Designing an antibody Fv against a bacterial Rieske domain-containing protein

The target is a Rieske domain-containing protein from bacteria, with this sequence: MEDFVPVKKVSELPPGKMTWVSVEGERVLLANVEGMFYALEDVCGHQRVALSKGSLEGYEVECPLHFARFDVRTGEFMLGPVAEDVPTYDVRVEDDTVYVKREPND

The starting antibody, numbered sequentially along each chain, is: VH: QVQLVQSGAEVKKPGASVKVSCKAFGYTSTNYYMHWVRQAPGQGLEWVGWIKFNSGYANYAQKFQGRVTMTRDTSISTAYMELSRLRSDDTAVYYCARTERGIRYFRIWGQGTMVTVSS VL: DIQMTQSPSSVSASVGDRVTIACRASESVRRYLNWYQQRPGKAPQLLIYAADRLASGVPSRFSGSGSGTDFTLTINSLQPEDFATYYCQQGFQITKTFGGGTKLEIK

Here is the predicted structure of the unmutated complex.
């Protein structure tokens, strides 16, 4: 828990929804998919726009600019214009609070 | 430990092509990017492009569009960079370097391959 | 593409000195700014990533700072092995770019 920060209450982000949160001054996309929380860097891997401004369909988030798609569980580029994979963050839920790791995964 | 080993030095004439290889050792995943970075003698580092190893998709710096092709052979964990229509100012050490999923920095570098273009 | 500008292009210093190297991006790269050390005839080696994170095995006399467009590499108490060329590199865009380099020479 020393490496994690509280970012949201579980009740504030229903299943099928996503938002952005601040982690150490950086924007991080937070998605609830079927009761499980996933976190990605909030920047599209194709062009540098906020990924959280796009749409979420199942486990895929779609960039609003050129419609590149990424898997929220892994950050992997799935479809669309050639893109880099998006960094992920570890997420923990304890009680009714969602925590995100301070640093993105390697 | 992951290690990148590149093919040997090449001497080419202007107008020819060169294909440099970069073999990865000690790594079992194909979910990474192989980047190519060159350095002309006495000059700085210049990014050439990357190839996503599992898909074969590549992205090139604008300067090299139309002259560079990056490919890979997943069965032998090897990436390739081919540069065509060589000019004397393509003389450089060519490095491979890789990033892993989500990583935005080059932790592992090959030893470099000297390509000399002279008439 | 985001252009990276390093200054100075070279610096002469003595063992024990404190040296600061600047890197400026033409537009924000957030914290995706990396520093590499290159000794003559060798491949570059990662020194700092994400603006201020030391790579494994890098001595604590190296430090990085900044975010957005303005970044600094600082070397406290220079050692003989620190005389090398230093490059910044942005990892923000899909296309990567390096600064022009800063050669650190012994005075």
């Amino acid at each position: 828990m020393e490496d994690f920060v509280p970012v949201k209450k579980v009740s504030e982000l229903p299943p099928g929804k996503m938002t952005w949160v601040s982690v150490e001054g950086e924007r991080v996309l937070l998605a609830n998919v079927e009761g499980m929380f996933y976190a990605l860097e909030d920047v599209c891997g194709h062009q540098r726009v906020a990924l959280s401004k796009g749409s979420l369909e199942g486990y895929e988030v779609e960039c609003p600019l050129h419609f590149a798609r990424f898997d929220v569980r892994t950050g992997e580029f799935m479809l669309g214009p050639v893109a880099e994979d998006v960094p992920t963050y570890d997420v923990r839920v304890e009680d009714d609070t969602v925590y995100v790791k301070r640093e993105p995964n390697d | 430990q992951v290690q990148l080993v590149q093919s040997g030095a090449e001497v080419k004439k202007p107008g020819a092509s060169v294909k440099v290889s970069c073999k990865a050792f000690g790594y079992t995943s194909t979910n990474y990017y192989m980047h190519w970075v060159r350095q002309a003698p006495g000059q700085g580092l210049e990014w050439v492009g990357w190839i996503k190893f599992n898909s074969g998709y590549a992205n090139y710096a604008q300067k090299f569009q139309g002259r560079v092709t990056m490919t890979r052979d997943t069965s032998i964990s090897t990436a390739y960079m081919e540069l065509s229509r060589l000019r004397s100012d393509d003389t450089a050490v060519y490095y491979c370097a890789r990033t892993e999923r989500g990583i935005r920095y080059f932790r592992i570098w090959g030893q470099g391959t000297m390509v000399t273009v002279s008439s | 593409d985001i252009q990276m500008t390093q200054s100075p292009s070279s610096v002469s210093a003595s063992v024990g000195d404190r040296v600061t190297i600047a890197c400026r991006a033409s537009e924000s790269v957030r914290r995706y700014l990396n520093w590499y050390q290159q000794r003559p005839g060798k491949a570059p080696q990662l020194l700092i990533y994400a603006a201020d994170r030391l790579a494994s095995g890098v001595p604590s006399r190296f430090s990085g700072s900044g975010s957005g467009t303005d970044f600094t590499l600082t070397i406290n108490s220079l050692q003989p092995e620190d005389f090398a060329t230093y490059y910044c590199q942005q990892g923000f865009q899909i296309t990567k770019t390096f600064g022009g380099g800063t050669k650190l020479e012994i005075k």

All structures and binding effects here are computed, and only experiments could confirm them.

Problem. How would G to L at position H:102 change the interaction with the target? (H: and L: mark the heavy and light chains; unprefixed residues are the target's.) This glycine lies in CDR-H3, and its contacts are unknown because the starting antibody cannot be placed reliably.

Solution. It is predicted to strengthen it. The complex becomes well defined, with H:L102 against D85, P87 and D106. Leucine may both add contact surface and restrict a flexible loop. This mutant becomes the reference, on which further mutations are made.

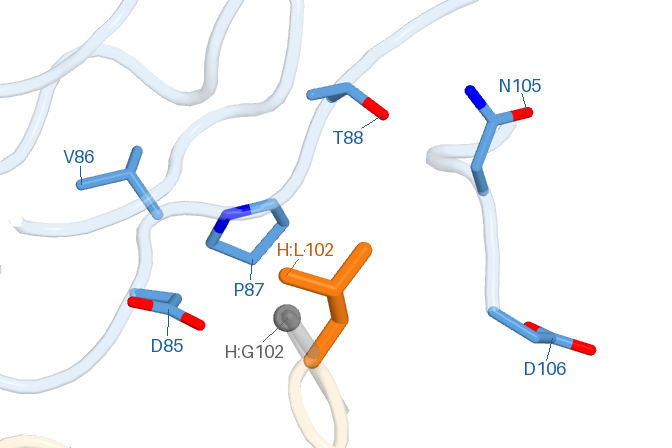
G to L at H:102, with the old residue gray, the new one orange and target residues, including D85, P87 and D106, blue. Here and below, any dashes link polar atoms that lie close in one sampled model; the discussion ignores those that don't recur across predictions.

Problem. H:Y33 in CDR-H1 rests on E84 and hydrogen-bonds to the D85 backbone, while L:E27 in CDR-L1 forms a salt bridge with R48. Do Y to R at H:33 and E to N at L:27 make a better or a worse binder?

Solution. A far worse binder is predicted, with no dependable binding mode, so the reference stays. Arginine complements the nearby acids in charge but may not replace the ring's fit, although neither mutation is tested alone.

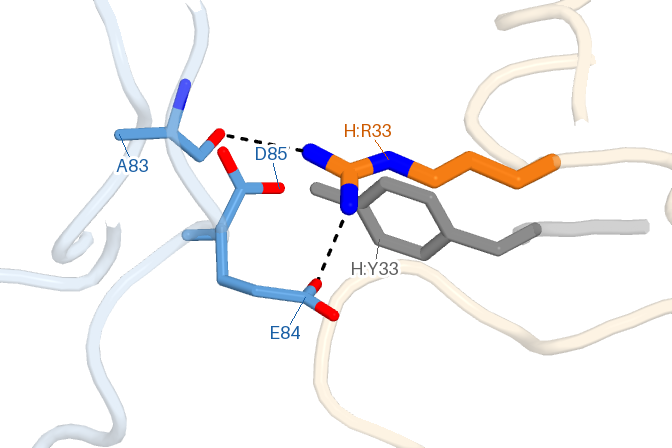
Y to R at H:33, beside A83, E84 and D85.

Problem. H:R104 in CDR-H3 lies against E84 and P87, pairs with the E84 charge and hydrogen-bonds to the D85 backbone. L:R53 in CDR-L2 pairs with E103. Where does a mutant with R to M at H:104 and R to N at L:53 stand?

Solution. Far behind the reference in predicted binding, and its position on the target is uncertain. Both replacements are neutral, so losing charge pairing with the glutamates is a likely cause.

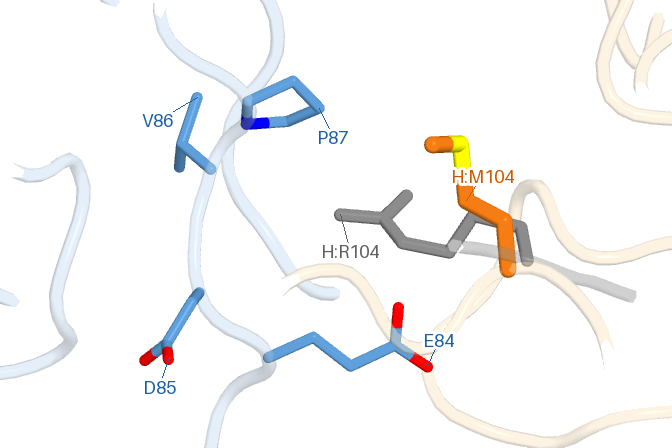
R to M at H:104, near E84, D85 and P87.

Problem. H:R101 in CDR-H3 forms a salt bridge with D85 and a hydrogen bond to the T74 backbone; L:E27 pairs with R48. How would R to Y at H:101 and E to Q at L:27 change the interaction?

Solution. They are expected to weaken it, and no trustworthy contacts emerge. Neither new side chain can form a salt bridge, which may explain the loss.

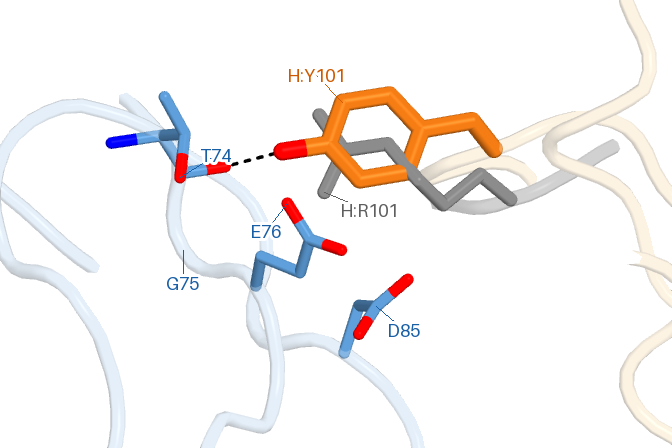
R to Y at H:101, near T74 and D85.

Problem. In CDR-L1, L:R30 touches V43, and L:Y32 rests on E41 and hydrogen-bonds to it. Is the binder better or worse with R to N at L:30 and Y to F at L:32?

Solution. Much worse, by prediction, and the complex is no longer well defined. Phenylalanine lacks the hydroxyl that can bond to E41, and asparagine removes a positive charge near that acid. Either could matter.

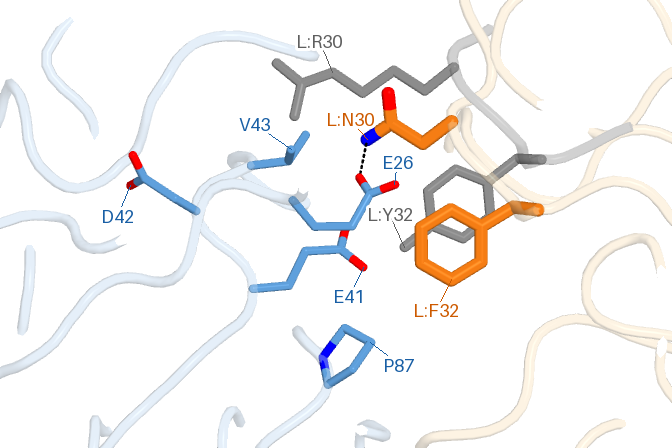
R to N at L:30 and Y to F at L:32, near E26, E41 and V43.

Problem. H:A58 in CDR-H2 only grazes V82, and H:T99 in CDR-H3 makes no consistent contact. Where do A to I at H:58 and T to Q at H:99 place the design?

Solution. Ahead of the reference in computed binding, and both are kept. H:Q99 hydrogen-bonds to E84, while H:I58 still only grazes V82. Nearby, L:I94 shifts from A83 to E84, and H:W50 leaves E84. Glutamine's longer reach is a plausible explanation, though the two mutations' effects are not separated.

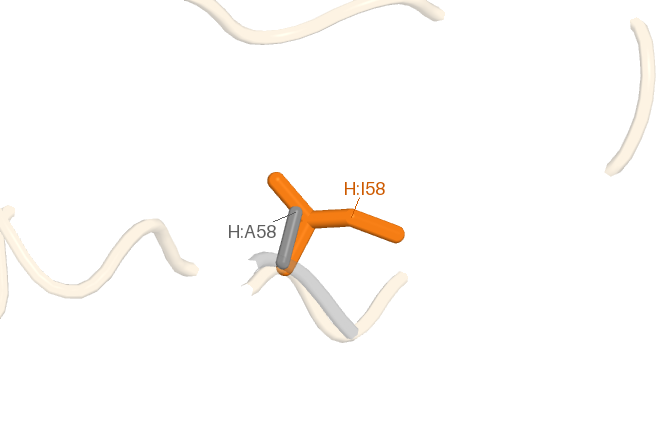
A to I at H:58, with no target residue close enough to draw.

Problem. H:W50 in CDR-H2 sits against V82, and H:R104 engages E84, D85 and P87. How would W to Y at H:50 and R to N at H:104 change the interaction?

Solution. They are predicted to weaken it greatly, leaving no reliable arrangement. Asparagine has neither arginine's reach nor its charge, and the smaller ring may cover V82 less well.

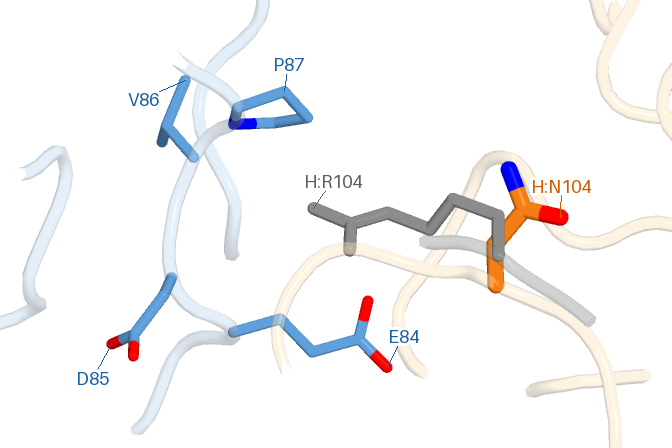
R to N at H:104, near E84, D85 and P87.

Problem. In CDR-L3, L:F92 contacts V43 and R48, and L:I94 contacts E84. Do F to H at L:92 and I to M at L:94 give a better or a worse binder?

Solution. A better binder is predicted, and it becomes the reference. L:H92 keeps both neighbours, L:M94 spreads across H46, V82, A83 and E84, and L:R30 gains contact with E41. Flexible methionine may follow this surface better than branched isoleucine, though histidine could also contribute.

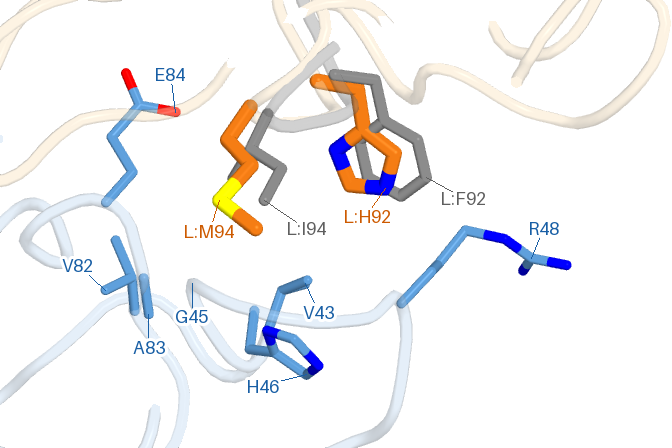
F to H at L:92 and I to M at L:94, with V43, H46, R48 and V82 through E84.

Problem. H:R101 holds T74 and D85, and L:H92 touches V43 and R48. Where does a mutant with R to P at H:101 and H to F at L:92 stand?

Solution. Behind the reference in modelled binding. Proline only brushes D85, phenylalanine retains just R48, and H:W50 loses contact with A83. The missing salt bridge and hydrogen bond probably matter, but the reversal at L:92 may too.

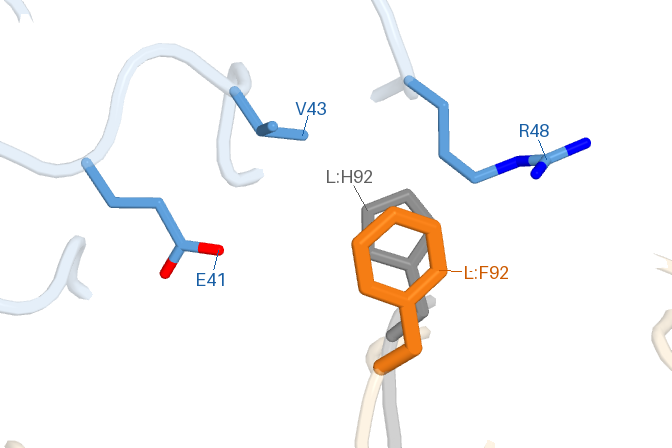
H to F at L:92, near E41, V43 and R48.

Problem. H:Y33 meets E84 and the D85 backbone, while L:M94 covers H46 and V82 through E84. How would Y to E at H:33 and M to L at L:94 change the interaction?

Solution. They are expected to weaken it sharply. H:E33 makes no lasting contact, and leucine misses V82. Elsewhere, R48 loses its pairing with L:E27 and lies near the like-charged H:R104, despite gaining a backbone hydrogen bond with L:H92. An acid placed beside E84 and D85 is probably repelled, which could unsettle the wider interface.

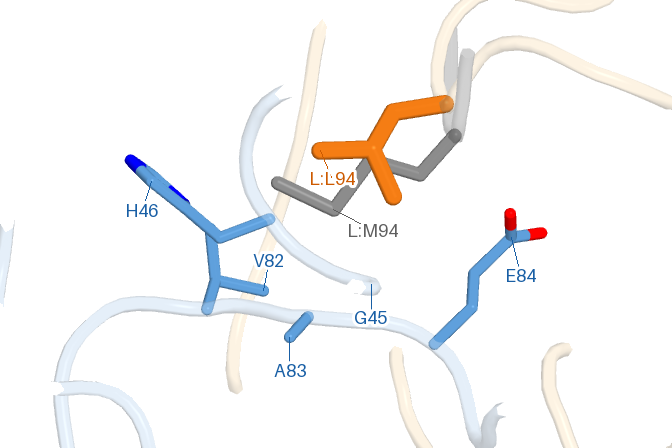
M to L at L:94, near H46, V82, A83 and E84.

Problem. H:R104 contacts E84, D85 and P87, and L:R53 pairs with E103. Is the binder better or worse with R to F at H:104 and R to N at L:53?

Solution. Far worse in the prediction, with no credible placement. An aromatic ring cannot supply arginine's polar bonds. Every replacement of H:R104 so far accompanies a large loss, which suggests that it is an anchor, although each comes with a second mutation.

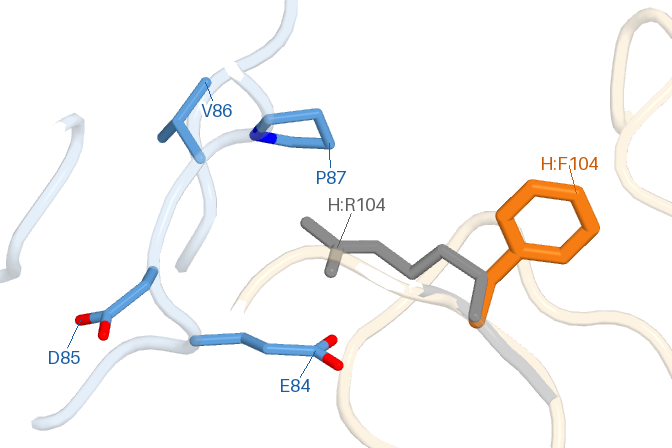
R to F at H:104, laid onto the reference's pose beside E84, D85 and P87.

Problem. H:Y57 in CDR-H2 lies on F77 and V82, and L:E27 pairs with R48. Where do Y to W at H:57 and E to Q at L:27 leave the design?

Solution. About level with the reference in predicted binding, and neither is kept. Tryptophan covers the same hydrophobic residues, while glutamine lets go of R48. Unless the effects cancel, that salt bridge is dispensable, which points to the heavy-chain mutations in the earlier losses involving L:27.

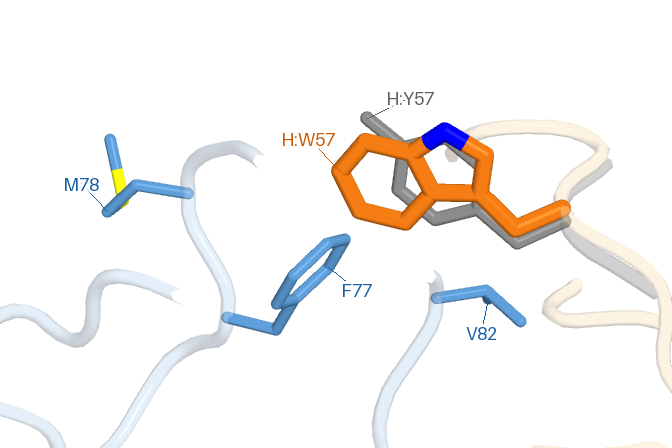
Y to W at H:57, beside F77, M78 and V82.

Problem. H:R101 bonds to T74 and D85, and L:R53 to E103. How would R to L at H:101 and R to K at L:53 change the interaction?

Solution. They are computed to weaken it. Lysine preserves the E103 salt bridge, whereas leucine touches D85 without either of arginine's polar bonds, the likelier cause. L:H92 also loses R48, and new links from H:Y33 to D85 and H:K52 to E76 apparently do not compensate.

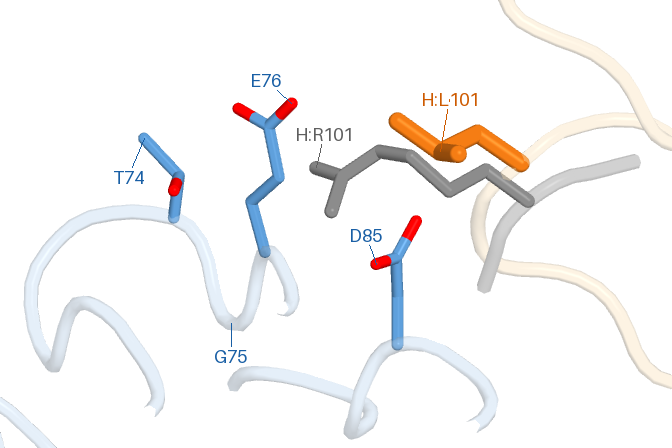
R to L at H:101, near T74, E76 and D85.

Problem. H:I103 in CDR-H3 rests on D106, while L:R30 touches V43 and pairs with E26 and E41. Do I to R at H:103 and R to N at L:30 make a better or a worse binder?

Solution. Neither; predicted binding stays comparable, and the reference is unchanged. L:N30 only skims E26, but H:R103 gains a salt bridge with D106 and H:R104 gains one with E41. The new charge pairs may offset the lost ones.

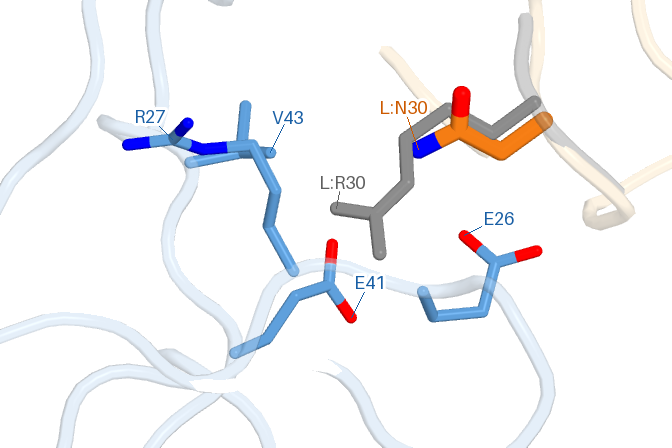
R to N at L:30, near E26, E41 and V43.

Problem. H:L102 now lightly touches T74, V86, P87, T88 and N105, and L:Y32 lies against E41 and hydrogen-bonds to it. Where does a mutant with L to K at H:102 and Y to K at L:32 stand?

Solution. Behind the reference in predicted binding. H:K102 hydrogen-bonds to T88 and touches D106, and L:K32 pairs with E41, while L:H92 loses R48. These mostly favorable contacts do not explain the result. One possibility is the cost of stripping water from the lysines.

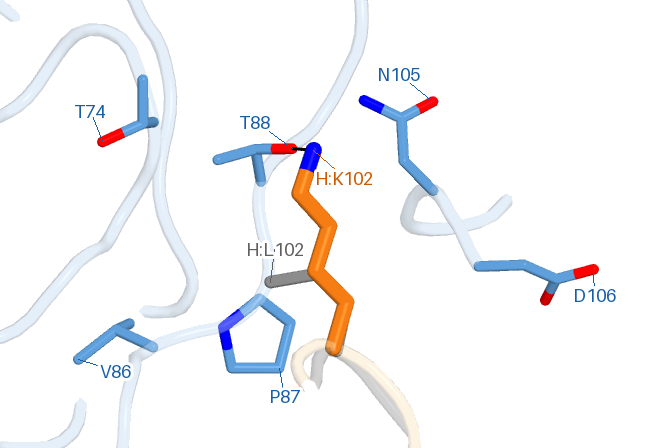
L to K at H:102, near P87, T88 and D106.

Problem. L:R53 pairs with E103, and L:Q93 in CDR-L3 just reaches E84. How would R to K at L:53 and Q to D at L:93 change the interaction?

Solution. They are predicted to strengthen it, and both are kept. Lysine maintains the salt bridge, and aspartate remains marginal to E84. Packing is lost between H:W50 and A83, L:R30 and E41, and L:H92 and V43, so the contacts leave this gain unexplained.

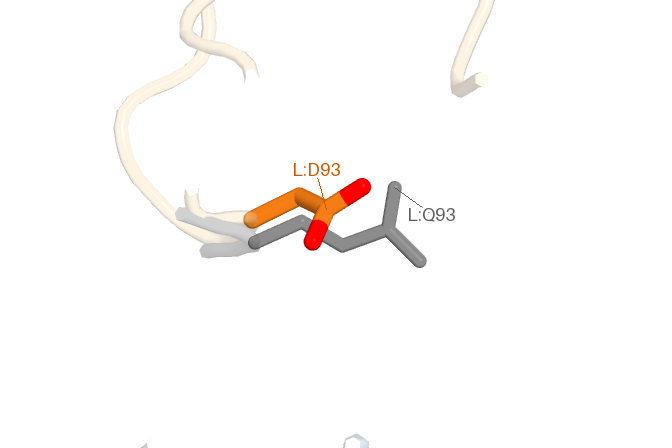
Q to D at L:93, with no target residue near enough to show.

This last mutant is the best design overall, with a confidently modelled interface and far better predicted binding than the start. It carries H:I58, H:Q99, H:L102, L:K53, L:H92, L:D93 and L:M94: VH: QVQLVQSGAEVKKPGASVKVSCKAFGYTSTNYYMHWVRQAPGQGLEWVGWIKFNSGYINYAQKFQGRVTMTRDTSISTAYMELSRLRSDDTAVYYCARQERLIRYFRIWGQGTMVTVSS VL: DIQMTQSPSSVSASVGDRVTIACRASESVRRYLNWYQQRPGKAPQLLIYAADKLASGVPSRFSGSGSGTDFTLTINSLQPEDFATYYCQQGHDMTKTFGGGTKLEIK

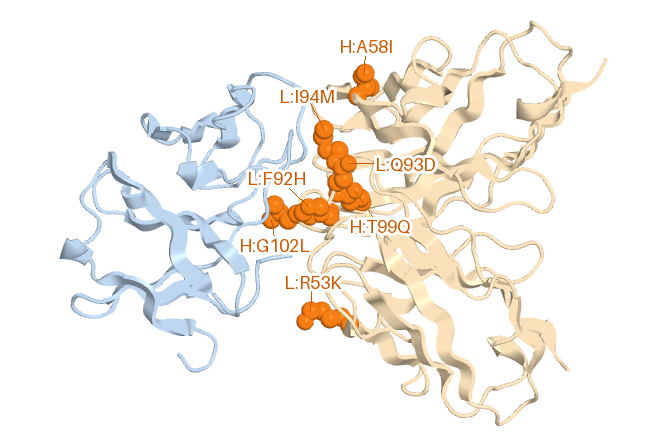
The final complex, with the target pale blue, the binder pale orange and the changed side chains as orange spheres.

The predictions favor a binder that meets this acidic surface with well-placed positive charges and hydrogen-bond donors. At the centre, E84 and D85 take arginines at H:101 and H:104, tyrosine at H:33, glutamine at H:99 and lysines at H:52 and L:96. Around them, L:R30 pairs with E26 and E41, L:Y32 bonds to E41, and either arginine or lysine at L:53 serves E103.

Nonpolar contact is favored too: aromatic rings at H:50 and H:57 over the patch formed by V82 and F77, methionine at L:94 along V82 through E84, and leucine rather than glycine at H:102, the only mutation tested alone. The predictions argue against removing the central arginines, putting either charge at H:33, replacing L:Y32 or neutralizing L:53. Extra positive charge is no guarantee of improvement, even when it forms a new salt bridge.